# Side-chain substitutions in a minibinder against an Enterococcus PTS EIIA domain

The site on this target, a PTS EIIA type-1 domain-containing protein from Enterococcus, poses a problem of mixed chemistry. Methionines, valines and other apolar side chains lie among histidines, carboxylates and backbone polar groups. A binder has to cover the apolar surface without stripping water from polar groups that then find no partner.

Target sequence: MGIFDKLFGKKPEIHAESVSAINLAENQVAAVVTGEAVELKTVKDPVFSSEMMGKGVGIIPQADQVYAPVSGTLTVAYPTGHAYGIQADSGMELLIHIGVDTVNLEGKHFTTNKKQGDKIQAGELLGTFDRQAISKAGYDTTVMLIVTNTDQYQDVKPTHLGQVNSKEVVLEVTK

Starting minibinder, 76 residues: MKILDKFEELIKKISKDFDFILLKYLMKRFIRRKLKGEKLSEEEYDELDSLLDKYPEFDSKNKESFREFIEYFRSL

Co-folded model of the target and the binder:
């Protein structure tokens, strides 16, 4: 038995642009970051853990890139880069919030070139964050992915918990 | 509909360059729930109020304007 050399399982091909062609059903939402999907109730911030923002999923990040979870339009994309608001083509309203209380970093350790009004495709890169620097600064790095118009659906639930790769389906809504 | 317009007006007045995304989305969600006849809990109002303290550039005038909107919203 060999542990596959995960460092060199294949040479990296530059696929950032090639992954923009994600096929999602209208009721599906892709993971925005590679990491460990957890229930929102485990997040140590009552605004998220109580689901008063809506239902969704938390992802403890294992990578520094944030990708669009759906195709649609950015309704919020502040220069700080720690959060994004999305109006999906399907009608879902989504919030991506990177970390807890990370607005207090005032954009430090985040990078984005996205602006309010930009059209986005599922799987498109939205921005990056330095999760190690954020953690060193004392902040929880968990990324929240929330359907903020949850009240317009019968149900919103993760498709699974545990390890997820970015761009894989992680949430589904039921009309 | 009128309450959402009043909220958008407040946000435009206050939040040119500040990140109010949690406040914006939470308040929109509260408005939708109240318009559907749901009664919001005191704990939910307390959390909404506490979010004002999480924005380091949110000055006292803007906090007071938002609190005035919250009081108006509660009265509906």
């Amino acid at each position: 038995m060999g542990i596959f050399d995960k460092l060199f399982g294949k040479k990296p091909e530059i696929h950032a642009e090639s992954v923009s062609a994600i096929n999602l059903a209208e009721n599906q939402v892709a993971a925005v970051v590679t990491g460990e999907a957890v229930e929102l109730k485990t997040v140590k911030d009552p605004v998220f853990s109580s689901e008063m923002m809506g239902k969704g999923v938390g992802i403890i990040p294992q990578a520094d890139q944030v990708y669009a979870p759906v195709s649609g339009t950015l309704t919020v994309a502040y220069p700080t880069g720690h959060a994004y608001g999305i109006q999906a083509d399907s009608g879902m309203e989504l919030l991506i919030h990177i970390g807890v209380d990370t607005v207090n970093l005032e954009g430090k350790h985040f990078t984005t070139n996205k602006k309010q009004g930009d059209k986005i495709q599922a799987g498109e890169l939205l921005g990056t964050f330095d999760r190690q620097a954020i953690s060193k600064a004392g902040y929880d790095t968990t990324v929240m992915l929330i359907v903020t118009n949850t009240d317009q659906y019968q149900d919103v639930k993760p498709t699974h918990l545990g390890q997820v790769n970015s761009k894989e389906v992680v949430l589904e809504v039921t009309k | 509909m009128k309450i959402l317009d009043k909220f958008e007006e407040l946000i435009k007045k206050i939040s040119k360059d500040f990140d109010f995304i949690l406040l914006k989305y939470l308040m929109k969600r509260f408005i939708r729930r109240k318009l559907k006849g749901e009664k919001l809990s005191e704990e939910e109002y307390d959390e909404l109020d506490s979010l004002l303290d999480k924005y380091p550039e949110f000055d006292s005038k803007n906090k007071e304007s938002f609190r005035e909107f919250i009081e108006y919203f509660r009265s509906l």

All structures and effects on binding described here are plausible estimates from a structure prediction model, and none has been measured.

In the starting design, binder helix 2 lays I21, L22, Y25, L26 and F30 against the target, while its R29 and R32 pair with acidic target residues. D19, in the preceding loop, meets target H82, and helix 3 contributes E47, L51 and K54. Each step is compared with the template, meaning the best design up to that point.

## 1. E47M

With E47M, predicted affinity rises sharply. The glutamate in binder helix 3 lies against target P46 and M52, with no salt bridge to offset the cost of shielding its charge. Methionine keeps those contacts and also reaches target V47, so the likely benefit is a flexible apolar chain on an apolar patch. Elsewhere, binder F18 gains contact with target V103 and K24 hydrogen-bonds to target Y78, while R32 loses its contacts with target T148 and N149. This variant becomes the template.

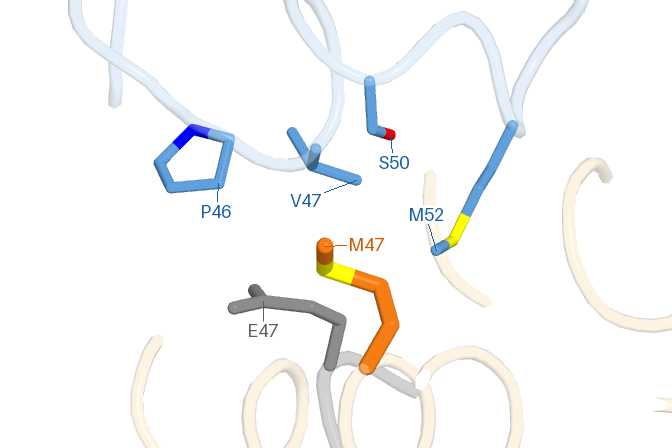
Binder E47M beside target P46, V47, S50 and M52, with the old side chain in gray, the new one in orange and target residues in blue. In every panel, a dashed line is a polar contact in that particular model; a bond that most other predictions lack is treated as absent in the text.

## 2. I21P

I21P is expected to reduce affinity greatly. The isoleucine in binder helix 2 rests against target V76, Y78, A83 and L95. Proline touches Y78, H82 and A83 but reaches neither V76 nor L95, and binder D19 loses its hold on target H82. The compact ring probably leaves the hydrophobic surface underfilled and may also alter the local backbone. The template keeps I21.

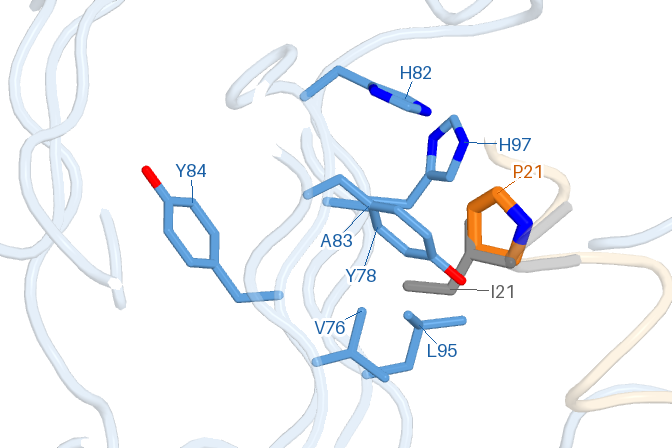
Binder I21P with target V76, Y78, H82, A83 and L95 among the surrounding residues.

## 3. D19L

Computed binding goes down with D19L. In the template, this loop aspartate hydrogen-bonds to target T80 and H82 and lies against Y78, H82 and V103. Leucine has a similar branched shape but cannot accept hydrogen bonds, and it makes no lasting contact with the target. A small polar group appears to seat the loop better, and D19 stays.

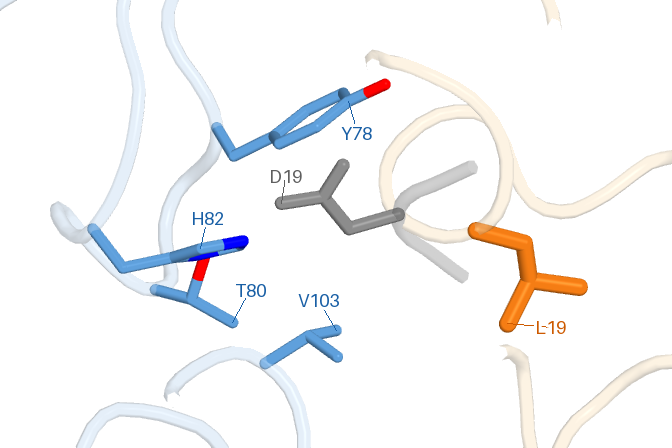
Binder D19L near target Y78, T80, H82 and V103.

## 4. K54F

The predicted effect of K54F is negative. The lysine in binder helix 3 forms salt bridges with target D45 and D101. Phenylalanine touches target D101 and V103 but offers the carboxylates no countercharge, and the new apolar contact presumably fails to repay that loss. The lysine is retained.

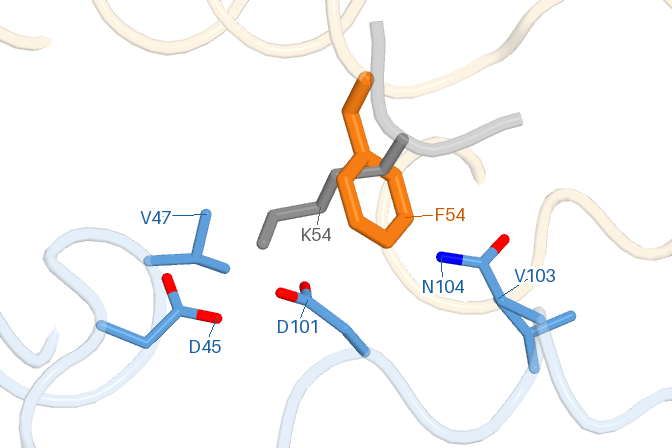
Binder K54F with target D45, V47, D101, V103 and N104.

## 5. S15A, F20D and E64K

Together, S15A, F20D and E64K lower predicted affinity. Binder positions 15, in a loop, and 64, in helix 4, have no persistent target contact before or after, and loop position 20 only grazes target Y78 in either form. Nearby, the backbone of binder D19 and I21 gains hydrogen bonds to Y78, while D19 loses target H82 and F18 loses target V103. A rearranged loop could be responsible, but no single substitution can be blamed. None is kept.

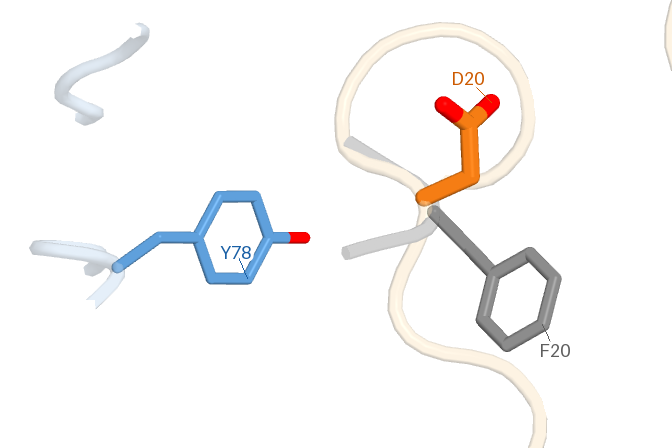
Binder F20D next to target Y78.

## 6. L26Q

Computed binding goes down steeply with L26Q. The leucine in binder helix 2 covers target M52 and M53. Glutamine still touches both and even adds a hydrogen bond to the M52 backbone. Placing an amide against the methionines probably costs more in desolvation than this bond returns, so an added hydrogen bond need not be a gain. L26 remains.

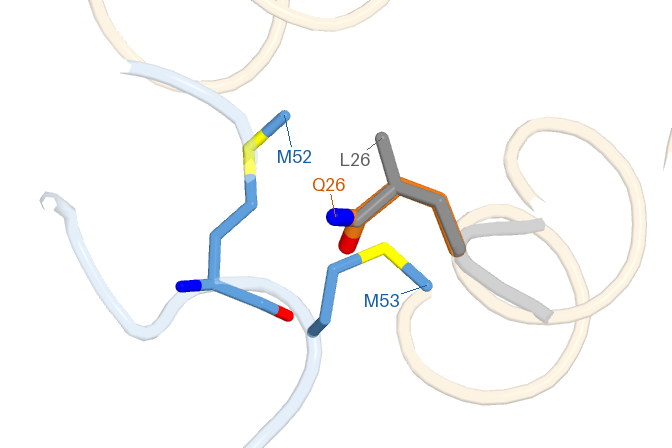
Binder L26Q against target M52 and M53.

## 7. D19S, I21Q and R29E

The combination of D19S, I21Q and R29E has a strongly negative predicted effect. The variant cannot be placed reliably on the target, so only the old contacts can be read. Binder D19 bonds to target T80 and H82, I21 covers an apolar patch, and R29 in helix 2 pairs with target D151. A polar group on that patch and an acid facing D151 are both plausible liabilities, but their shares are unknown. The template is unchanged.

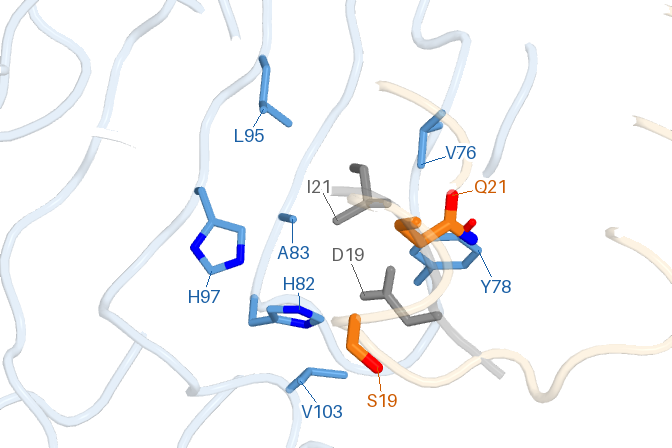
Binder I21Q and D19S, with the variant overlaid on the template's pose, near target V76, Y78, H82, A83, L95 and V103.

## 8. R29H, K36R and L51A

Predicted affinity falls far when R29H, K36R and L51A are combined, and the binding geometry is uncertain. In the template, binder R29 and K36, both in helix 2, form salt bridges with target D151, and L51 in helix 3 touches target V47. K36R preserves charge, whereas histidine is shorter than arginine and mostly neutral, and alanine removes apolar bulk. These effects cannot be separated, and the set is discarded.

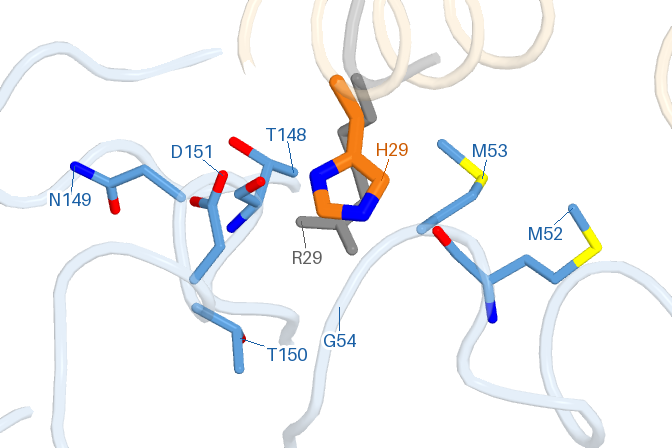
Binder R29H with target M52, M53, T148, D151 and their neighbors.

## 9. R29Y

On its own, R29Y is expected to reduce affinity substantially. Besides its salt bridge to target D151, the arginine donates hydrogen bonds to the backbone of target M52 and T148 and lies along M53. Tyrosine touches M52, M53 and D151 but makes none of those polar bonds. The position seems to need a long cationic donor, which also fits the glutamate and histidine variants of steps 7 and 8. R29 is kept.

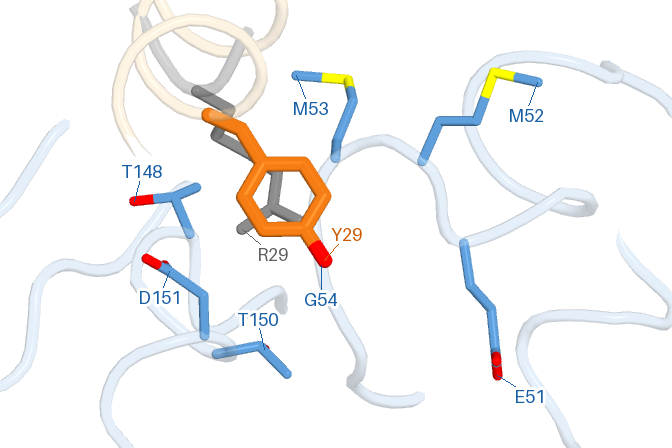
Binder R29Y among target residues including M52, M53, T148 and D151.

## 10. D19A

D19A brings a large fall in predicted affinity. Alanine loses the aspartate's hydrogen bonds to target T80 and H82 and holds no stable contact of its own. The pose also shifts: binder F18 moves against target Y78 and H97, while I21 leaves target A83 and L95, and L22 leaves target F48. This suggests that D19 helps to position the neighboring hydrophobic residues. The substitution is not adopted.

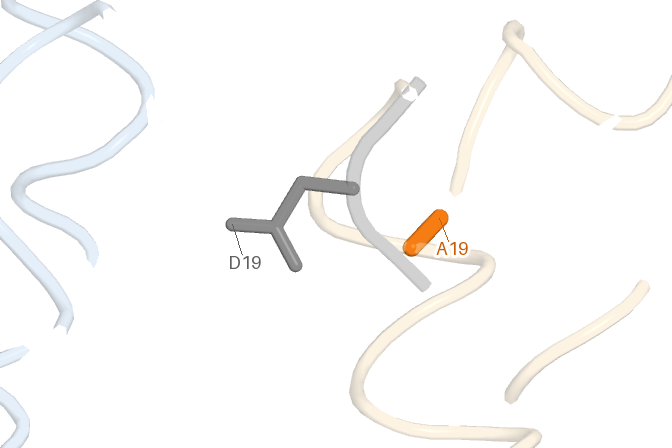
Binder D19A, with the template overlaid on the new pose and no target residue near enough to be drawn.

## 11. K54Y

With K54Y, computed binding goes down. Like phenylalanine in step 4, tyrosine lies against target D101 and V103 and gives up the salt bridges to D45 and D101. Its hydroxyl forms no replacement bond. The agreement between the two aromatic residues points to positive charge as the useful feature here, and K54 stays.

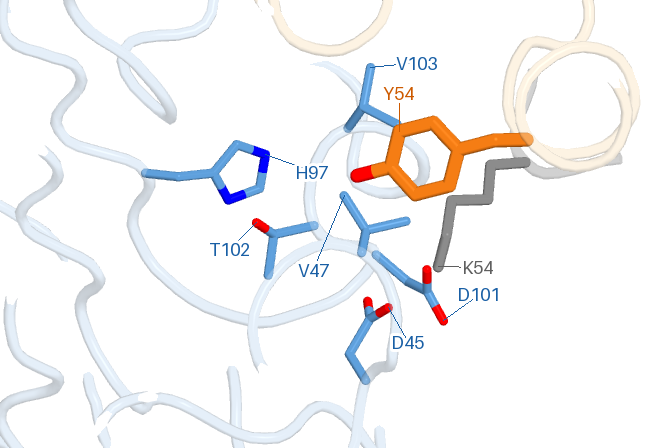
Binder K54Y with target D45, D101, V103 and nearby residues.

## 12. L22H

The predicted effect of L22H is large and negative. The leucine in binder helix 2 sits against target F48 and H97. Histidine keeps both contacts, adds target V47 and hydrogen-bonds to target D45. At the same time, binder K54 loses its salt bridge to D45 and I21 loses target V76. A flat, polar ring probably fits this space less well than leucine and disturbs its neighbors. The template retains L22.

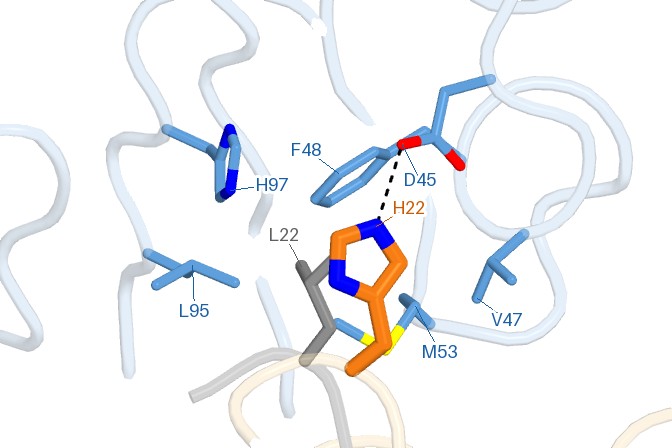
Binder L22H with target D45, V47, F48, M53, L95 and H97.

## 13. Y25W, F30R and E43H

Y25W, F30R and E43H together are expected to reduce affinity severely, and no dependable bound arrangement emerges. In template helix 2, Y25 hydrogen-bonds to target T75 and contacts V76, G85, L95 and T148, while F30 rests on target M52. Binder E43 in helix 3 only brushes M52. Tryptophan may be too bulky, and arginine may suit the methionine poorly, but neither idea is tested alone. All three substitutions are dropped.

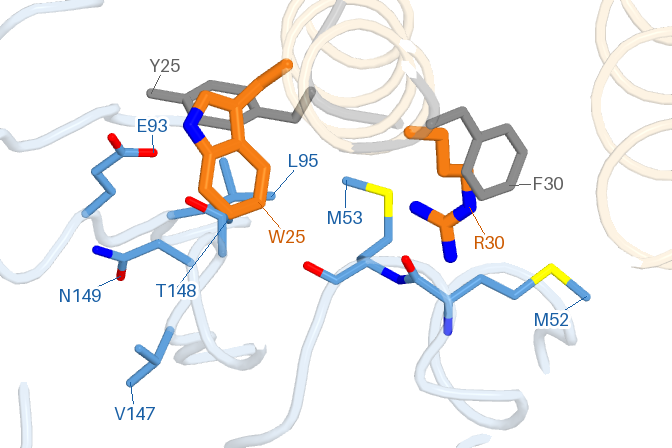
Binder Y25W and F30R, with the variant overlaid on the template's pose, near target M52, M53, E93, L95 and T148.

## 14. L22F

Predicted affinity falls markedly with L22F. Phenylalanine touches target F48 and H97 just as leucine does, so its own contacts do not explain the result. However, binder D19 loses target H82 and I21 loses target A83, as though the larger ring displaces this end of the helix. Together with step 12, this suggests that shape matters at position 22 and that hydrophobicity is not enough. L22 stays.

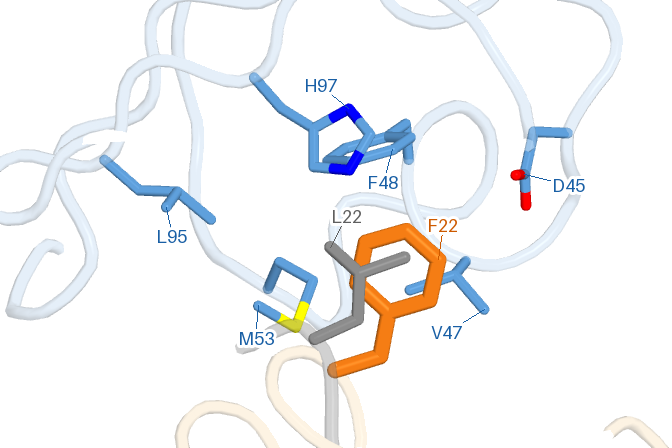
Binder L22F with target F48, H97 and surrounding residues.

## 15. E43D

E43D leaves computed binding essentially unchanged. Both acids make only glancing contact with target M52 from binder helix 3. Shortening a peripheral side chain while keeping its charge appears to matter little, and the template keeps E43.

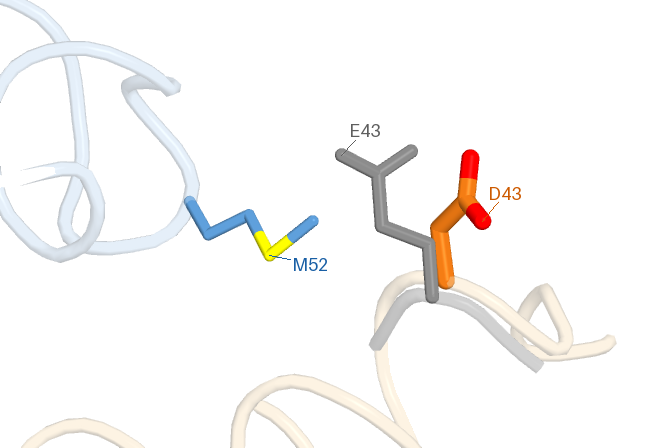
Binder E43D beside target M52.

## 16. Y25V, R33N and E44Q

The set Y25V, R33N and E44Q is expected to enhance affinity. Valine at binder position 25 gives up the tyrosine's hydrogen bond to target T75 and its contacts with V76, G85 and L95, but keeps T148 and gains M53. R33 in binder helix 2 has no regular partner, and the asparagine only skims target D151. Binder position 44, in helix 3, stays against target M52 but loses its charge.

Elsewhere, binder L22 gains target M53 and K54 gains target V47, while I21 loses target Y78 and K36 loses its salt bridge to target D151. A smaller residue at 25 may let the helix settle toward M53, and a neutral amide may suit M52 better than an acid, but the credit cannot be divided. This variant becomes the template.

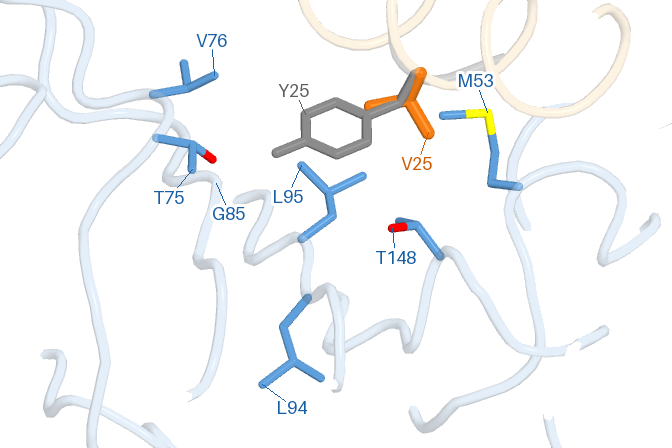
Binder Y25V with target M53, T75, V76, G85, L95 and T148 among the residues shown.

## 17. D19A, F20D and I21P

Computed binding goes down heavily when D19A, F20D and I21P enter the new template. Binder A19 keeps target Y78 but loses H82, and D20 now touches target V103. P21 contacts target Y78 and A83 but, as in step 2, misses V76 and L95. Farther away, binder M47 slips off target P46 and V47 and picks up S50. D19A and I21P were each unfavorable in the earlier template, so either could contribute. The set is not carried forward.

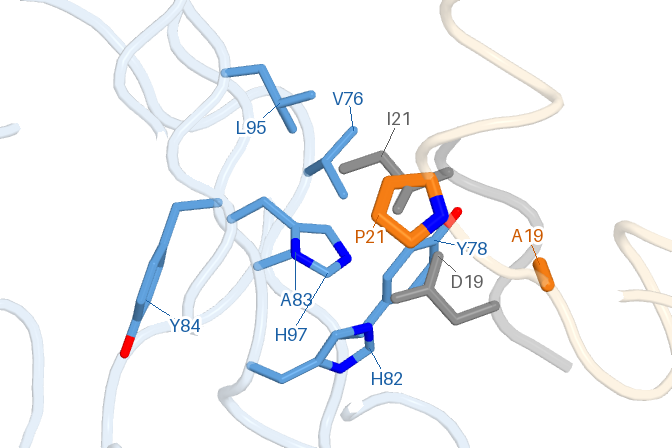
Binder I21P and D19A near target V76, Y78, H82, A83, L95 and H97.

## 18. D19A

Alone in the new template, D19A again has a strongly negative predicted effect. Here the aspartate lies against target Y78 and H82 without clear hydrogen bonds, and alanine loses both contacts. Binder F18 moves onto target Y78, H82 and A83, while I21 leaves target A83 and L95, and L22 leaves target H97. The resemblance to step 10 suggests that D19 sets the position of the loop, a role that goes beyond any particular hydrogen bond. D19 is retained.

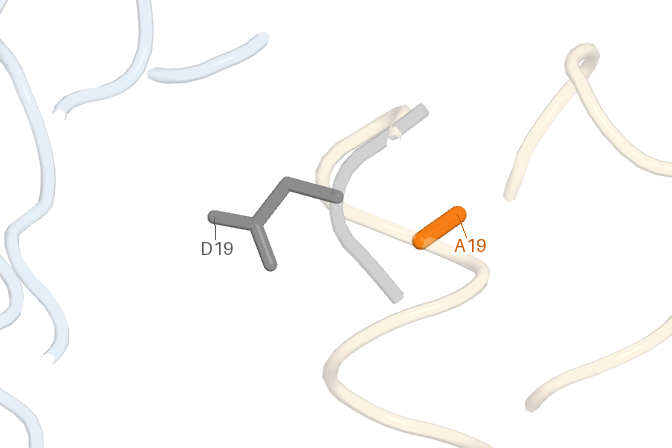
Binder D19A, with the template superposed on the new pose and no target residue within drawing range.

## The resulting design

The best design is the one from step 16, which carries Y25V, R33N, E44Q and E47M. Its predicted affinity is far above that of the starting design, and its interface is modeled with confidence.

Final sequence: MKILDKFEELIKKISKDFDFILLKVLMKRFIRNKLKGEKLSEEQYDMLDSLLDKYPEFDSKNKESFREFIEYFRSL

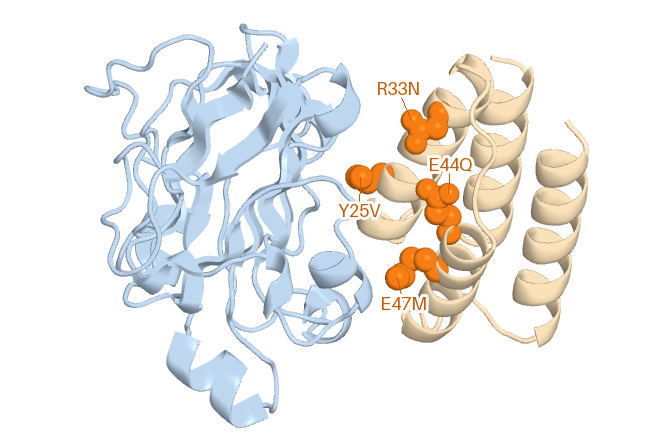
The whole final complex, with the target in pale blue, the binder in pale orange and the side chains that differ from the start as orange spheres.

## What the target asks of a binder

The predictions favor an aliphatic core on binder helix 2: I21 against target V76, A83 and L95, L22 against F48, M53 and H97, and L26 against M52 and M53. On helix 3, methionine at position 47 suits target P46, V47 and M52 much better than glutamate. Valine at 25, asparagine at 33 and glutamine at 44 are favored as a group. Binder F30 and L51 add apolar contacts but are not tested individually.

Around this core, the predictions favor specific charged residues. Binder R29 bridges target D151 and the backbone of M52 and T148, K54 pairs with target D45 and D101, and D19 appears to seat the loop at target Y78 and H82.

The changes to avoid, by the same predictions, are proline at binder position 21, aromatic rings at 22, a polar amide at 26, leucine or alanine at 19, and aromatic replacements for the cations at 29 and 54. A new hydrogen bond is a poor trade for apolar fit at this site, as is a new apolar contact for an established salt bridge.